Biochemist: The target is a bacterial bifunctional deaminase-reductase C-terminal domain-containing protein from Actinomycetota.

Target sequence: MTTHFYTASSLDGFIATPEHSLEWLLSQDFDLEGPMAYPAFITRIGALVMGASTYEWLLREQQAWEYTQPAWVFTHRDLPVVDGADLRFAQGSVTEVFGDIAEAAGDKDIWVVGGGDLAGQFADAGLLDEIWVQFAPVTLGDGHPLLPRDLRLELLEVARNRGFVCAHHRVIKDE

Starting minibinder: GVRAAFDATMEELRRNANSEKKTRAALRKFIEEGREEVARTGSPEEERLLALLVQFIQWLMGIVYALALQ

Predicted starting complex, target first:
Amino acid sequence: MTTHFYTASSLDGFIATPEHSLEWLLSQDFDLEGPMAYPAFITRIGALVMGASTYEWLLREQQAWEYTQPAWVFTHRDLPVVDGADLRFAQGSVTEVFGDIAEAAGDKDIWVVGGGDLAGQFADAGLLDEIWVQFAPVTLGDGHPLLPRDLRLELLEVARNRGFVCAHHRVIKDE
Amino acid sequence: GVRAAFDATMEELRRNANSEKKTRAALRKFIEEGREEVARTGSPEEERLLALLVQFIQWLMGIVYALALQ
Repeated sequence: MTTHFYTASSLDGFIATPEHSLEWLLSQDFDLEGPMAYPAFITRIGALVMGASTYEWLLREQQAWEYTQPAWVFTHRDLPVVDGADLRFAQGSVTEVFGDIAEAAGDKDIWVVGGGDLAGQFADAGLLDEIWVQFAPVTLGDGHPLLPRDLRLELLEVARNRGFVCAHHRVIKDE
Repeated sequence: GVRAAFDATMEELRRNANSEKKTRAALRKFIEEGREEVARTGSPEEERLLALLVQFIQWLMGIVYALALQ
């Protein structure tokens, strides 16, 4: 059982502009059958974890919840549930609920959907194992950091998907 | 099929990438068209593909918007 942060980023390490623009990422070309692509990644995942902002974005769509995995949402607010979704709301420390998340994942893995601060909280607790970043061929110069923590990493694999550099790292712990 | 609708949707997202309104509309349209295609074909494979591709687009769009600024 492994806990992953799988995301996209600008080359200079931002996951969003200060204005929350999508253009830098949505304008890019990619191959869904390429290396480290989402379809292959999601098959290993048995539980999802996300912050309130990620969940609220999904709520605004309210058109579909297509995840079959249980999903934990870290929030201090009473947020509505999505019909058909296996949602678990939590507040406070990630360490307090990790055992429940791991049990729900079973023989599969845990995906910290985002954001970077939540992934950082998992890292702070020694609970983040692997990081997958699809680096888009763009720099943003400013914005929301990919992972606002000081971590040591070991490269496991790198590949190209069209203009993306796709990198898979293990988080080195106890250093 | 569902994949053809996805490819058209991604092209629409790329074309309209700087408009949240248009990109959300494109996602809604994809979901509607995909559900119609699944109903027409009755294909479990197309249904699973639709679910996966909706997840992917939502993740892609959610990365940019889900970031913490209130």

Structural biologist: Every structure and binding outcome here is computed rather than measured.

Biochemist: What does A17->K + R24->W + Q55->V do to the binder?

Structural biologist: Its loop residue A17 touches the target's E23 and L26. R24, in helix 2, pairs with target E61, and Q55, in helix 3, hydrogen-bonds to target Y38 and the E66 backbone. The variant is predicted to bind far worse, with no reliable docking. Valine cannot make those hydrogen bonds, but any of the swaps could be responsible.

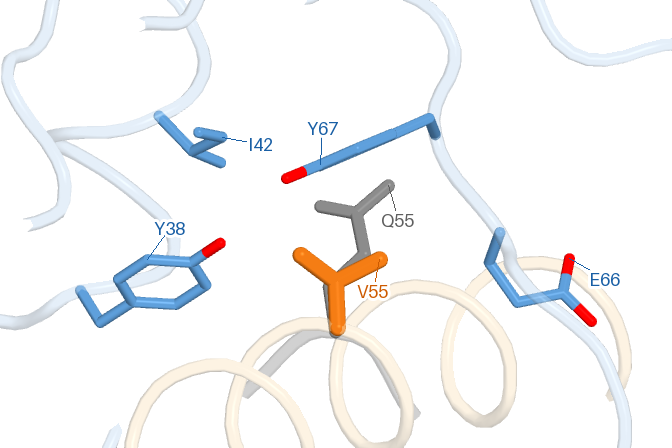
Q55->V near target Y38, E66 and Y67, with the old side chain gray, the new one orange and target residues blue. Here and below, any dashes link polar atoms that lie close in one sampled model; the text counts only contacts that most of the models share.

Biochemist: And L60->D, in helix 3?

Structural biologist: L60 rests against the target's L25 and L26. Predicted affinity falls sharply, and no convincing complex forms. Burying a charge against two leucines is probably too costly.

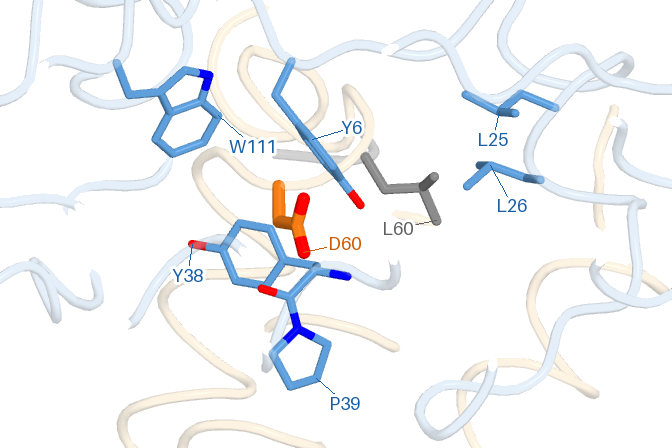
L60->D near target L25 and L26, laid onto the earlier design's pose.

Biochemist: What about R28->S, in helix 2?

Structural biologist: R28 lies against target Q63. Predicted affinity rises, making this the best design so far. Serine only grazes E61 and Q63, while binder Q70 gains a hydrogen bond to target S53. That distant change doesn't clearly explain the gain.

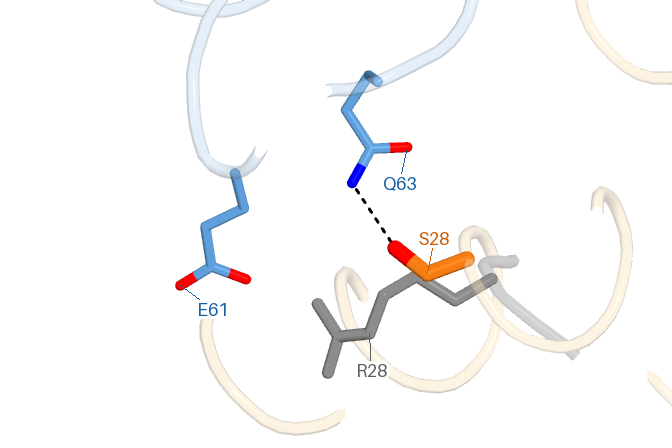
R28->S beside target E61 and Q63.

Biochemist: How does M10->V + L52->M + L53->A + V54->M fare?

Structural biologist: M10, in helix 1, touches target F30. In helix 3, L52 meets Y38 and P39, L53 grazes L32, and V54 meets E66. Predicted affinity is much lower, and the placement is uncertain. Reshaping so many hydrophobic side chains may spoil the fit.

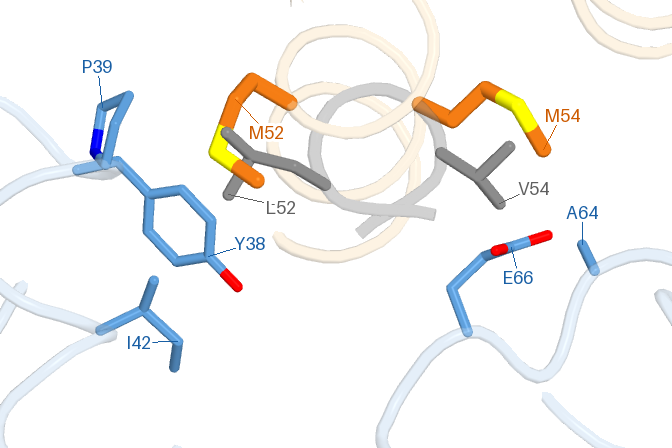
L52->M and V54->M near target Y38, P39 and E66.

Biochemist: What happens with S28->R + V54->T + F56->Y?

Structural biologist: S28 skims target E61 and Q63, V54 touches E66, and F56 sits against F30, L32 and Y38. This variant is predicted to bind better and becomes the best design so far. The restored R28 forms a salt bridge with E61, T54 stays on E66, and Y56 keeps L32 and Y38. The charge pair may help, though no swap is isolated.

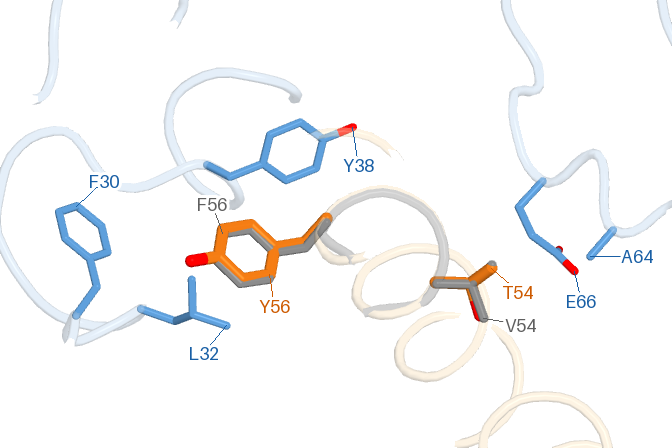
F56->Y and V54->T near target F30, L32, Y38 and E66.

Biochemist: And Y56->W alone?

Structural biologist: Y56 leans on target L32 and Y38. Predicted affinity drops steeply. Tryptophan keeps both and adds F30, but binder I63 loses target A8. The larger ring may nudge helix 3 out of place.

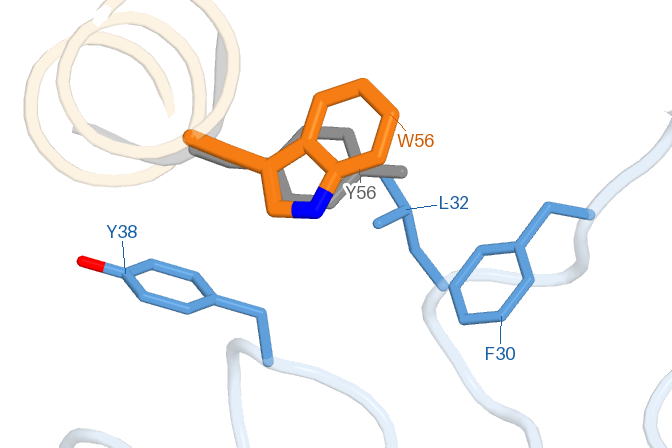
Y56->W among target F30, L32 and Y38.

Biochemist: What of Q55->L + W59->V + L60->W + A68->Q?

Structural biologist: All lie in helix 3. Q55 bonds to target Y38 and E66, W59 contacts Y6, T7 and W111, L60 covers L25 and L26, and A68 touches H20. The variant is predicted to bind much worse and finds no dependable position. Losing a large ring and Q55's hydrogen bonds could both contribute.

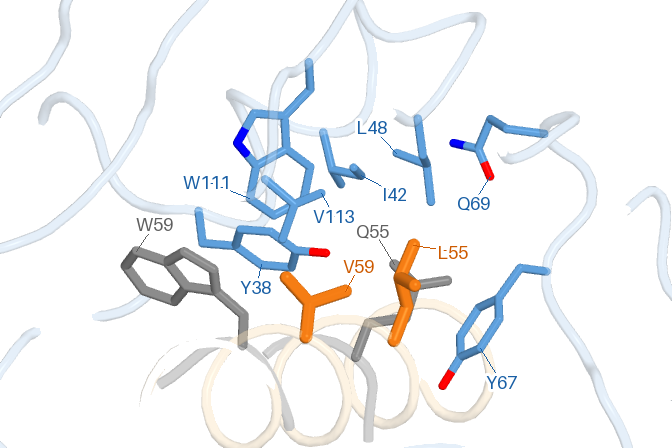
Q55->L and W59->V near target Y38, Y67 and W111.

Biochemist: How about A17->G + Y56->F + W59->F + I63->Q?

Structural biologist: A17 touches target E23 and L26, Y56 meets L32 and Y38, W59 bonds to the Y6 backbone, and I63 contacts A8 and I15. Predicted affinity is lower. G17 and Q63 make new hydrogen bonds, while F59 keeps its packing but loses the backbone bond. The new polar contacts may not repay the cost of shedding water.

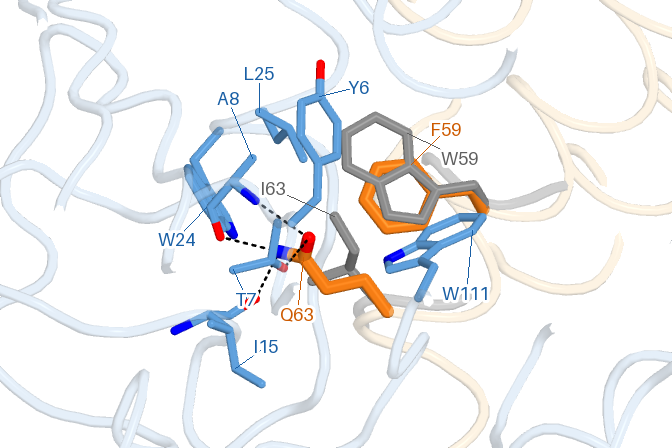
W59->F and I63->Q near target Y6, T7, A8, I15 and W111.

Biochemist: What comes of L13->V + Q55->R + A68->G?

Structural biologist: L13, in helix 1, brushes target L26, Q55 bonds to Y38 and E66, and A68 touches H20. Predicted affinity falls a long way, leaving no trustworthy complex. Arginine may be too long for Q55's site, and glycine may loosen the helix.

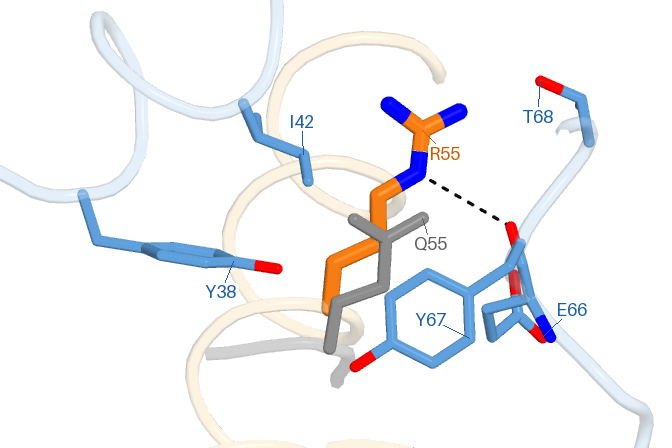
Q55->R near target Y38, E66 and Y67.

Biochemist: And R14->Q + A17->V + R24->A?

Structural biologist: R14, in helix 1, pairs with target D29, A17 touches E23 and L26, and R24 pairs with E61 beside W57 and R60. This one is predicted to bind far worse. Q14 bonds to the L26 backbone, V17 keeps alanine's partners, and A24 touches only E61. Both salt bridges and several helix 3 contacts disappear, which may explain it.

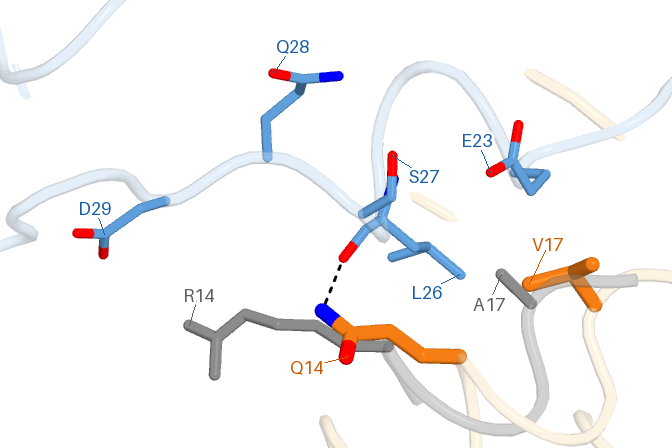
R14->Q and A17->V near target E23, L26, S27 and D29.

Biochemist: What does R24->Q + E32->R + P44->E + L67->Q do?

Structural biologist: R24 pairs with target E61 but sits near the positive R60. Binder E32 and P44 have no lasting target contact, and L67, late in helix 3, touches I15 and H144. Predicted affinity is higher, so this is now the best design so far. Q24 rests on W57, Q67 adds A16, and R32 and E44 stay clear of the target. Relieving repulsion from R60 might help, but the credit can't be assigned.

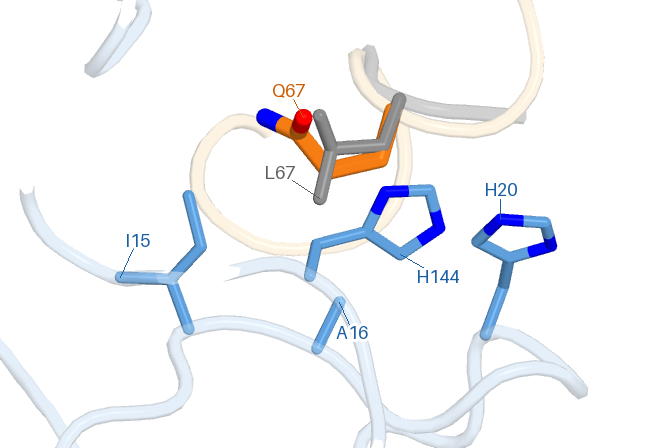
L67->Q beside target I15, A16, H20 and H144.

Biochemist: And Q67->S?

Structural biologist: Q67 contacts target I15, A16 and H144. Predicted affinity is about the same, so Q67 stays. Serine keeps H144 and hydrogen-bonds to H20, perhaps offsetting the lost packing.

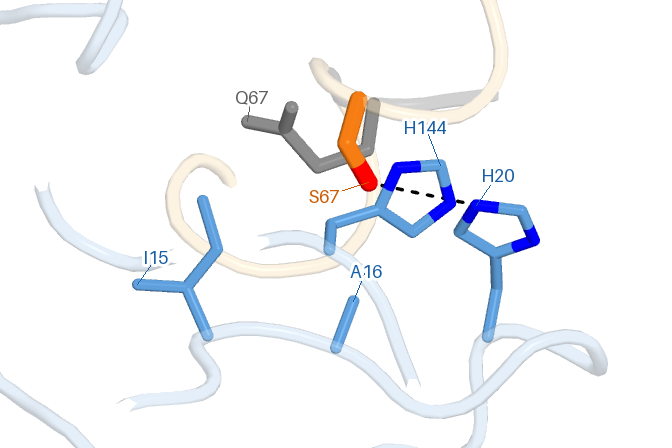
Q67->S near target H20 and H144.

Biochemist: How does A51->L + L53->I + Y56->W + A68->D turn out?

Structural biologist: A51 touches target E66, L53 grazes L32, Y56 meets L32 and Y38, and A68 touches H20. Predicted affinity is far lower, with no credible docking. Tryptophan at 56 is unfavorable alone, so it is a likely contributor.

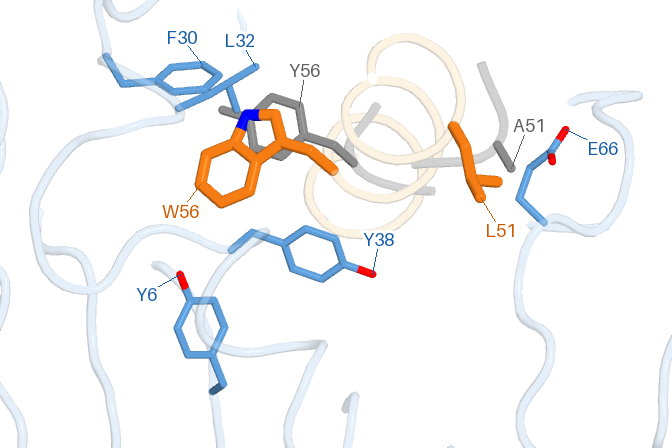
Y56->W and A51->L near target L32, Y38 and E66.

Biochemist: What about Q24->R + I63->S + Q67->P?

Structural biologist: Q24 rests on target W57, I63 on A8 and I15, and Q67 on I15, A16 and H144. The variant is predicted to bind worse. R24 regains E61 along with its closeness to R60, S63 only brushes I15 and A16, and P67 keeps just H144. Thinner packing around I15 is a plausible cause.

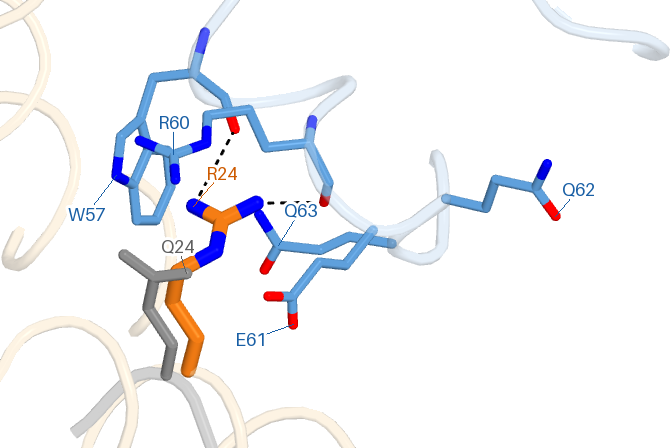
Q24->R near target W57, R60 and E61.

Biochemist: And E20->L + L52->K + I63->R?

Structural biologist: E20, in helix 2, grazes target R60, L52 sits on Y38 and P39, and I63 on A8 and I15. Predicted affinity falls heavily. L20 has no stable partner and K52 hardly reaches its neighbors, although R63 hydrogen-bonds to T7, A8 and I15. Charges probably suit these hydrophobic sites poorly.

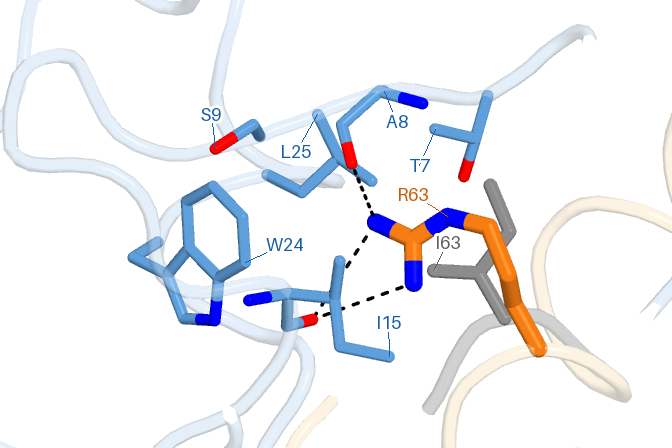
I63->R near target T7, A8 and I15.

Biochemist: What happens with Q24->R + T54->V + Y56->F + Q67->P?

Structural biologist: Q24 touches target W57, T54 meets E66, Y56 meets L32 and Y38, and Q67 meets I15, A16 and H144. Predicted affinity is essentially unchanged, and the swaps aren't kept. R24 pairs with E61, V54 holds E66, F56 adds F30, and P67 retains H144. Since R24 and P67 are tolerated here, I63->S is the likelier culprit in their earlier combination.

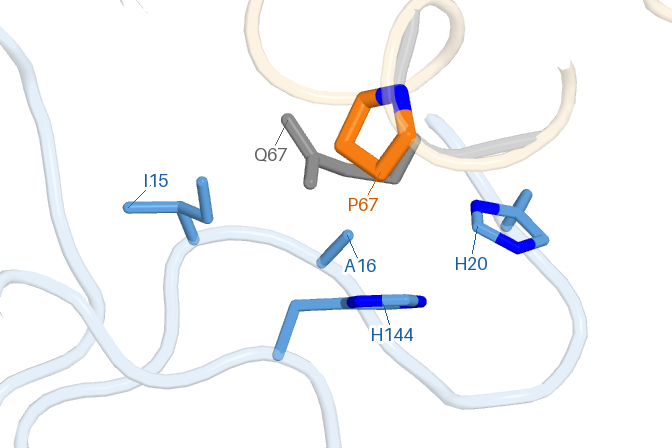
Q67->P near target I15, A16 and H144.

Biochemist: And R3->N + F6->R + A51->G + Q55->H?

Structural biologist: In helix 1, R3 pairs with target E33 and F6 lies on L32. A51 touches E66, and Q55 bonds to Y38 and E66. This variant is predicted to bind much worse, with no reliable placement. Losing a salt bridge, hydrophobic packing and glutamine's geometry could all matter.

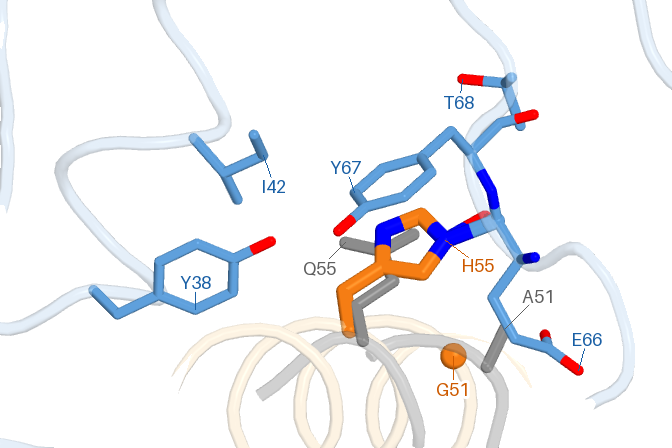
Q55->H and A51->G near target Y38, E66 and Y67.

Biochemist: Which design is best overall?

Structural biologist: The one carrying R24->Q + E32->R + P44->E + V54->T + F56->Y + L67->Q. It is predicted to bind far better than the start, with a confidently modelled interface.

Final minibinder: GVRAAFDATMEELRRNANSEKKTQAALRKFIREGREEVARTGSEEEERLLALLTQYIQWLMGIVYAQALQ

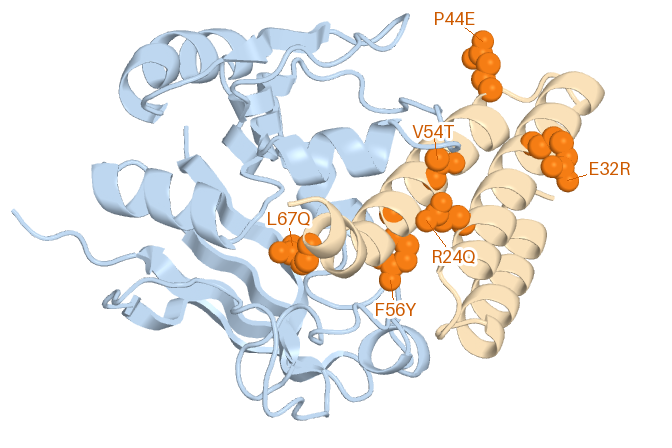
The final complex, with the target pale blue, the binder pale orange and changed side chains as orange spheres.

Biochemist: So what does this target want from a binder?

Structural biologist: The predictions favor a largely hydrophobic helix 3: L52 on target Y38 and P39, W59 on Y6, T7 and W111, L60 on L25 and L26, I63 on A8 and I15, and M61 and Y65 on L22 and W57. Position 56 suits tyrosine or phenylalanine. Q55 supplies hydrogen bonds to Y38 and E66, and every variant replacing it loses much predicted affinity, though always alongside other swaps.

Around that core, binder R3, R28 and R35 pair with target E33, E61 and E66. Positions 24, 54 and 67 are more forgiving. The clearest things to avoid are aspartate at 60 and tryptophan at 56. Combined swaps also argue against charges at 52 and 63, or trading I63's packing for polar contacts.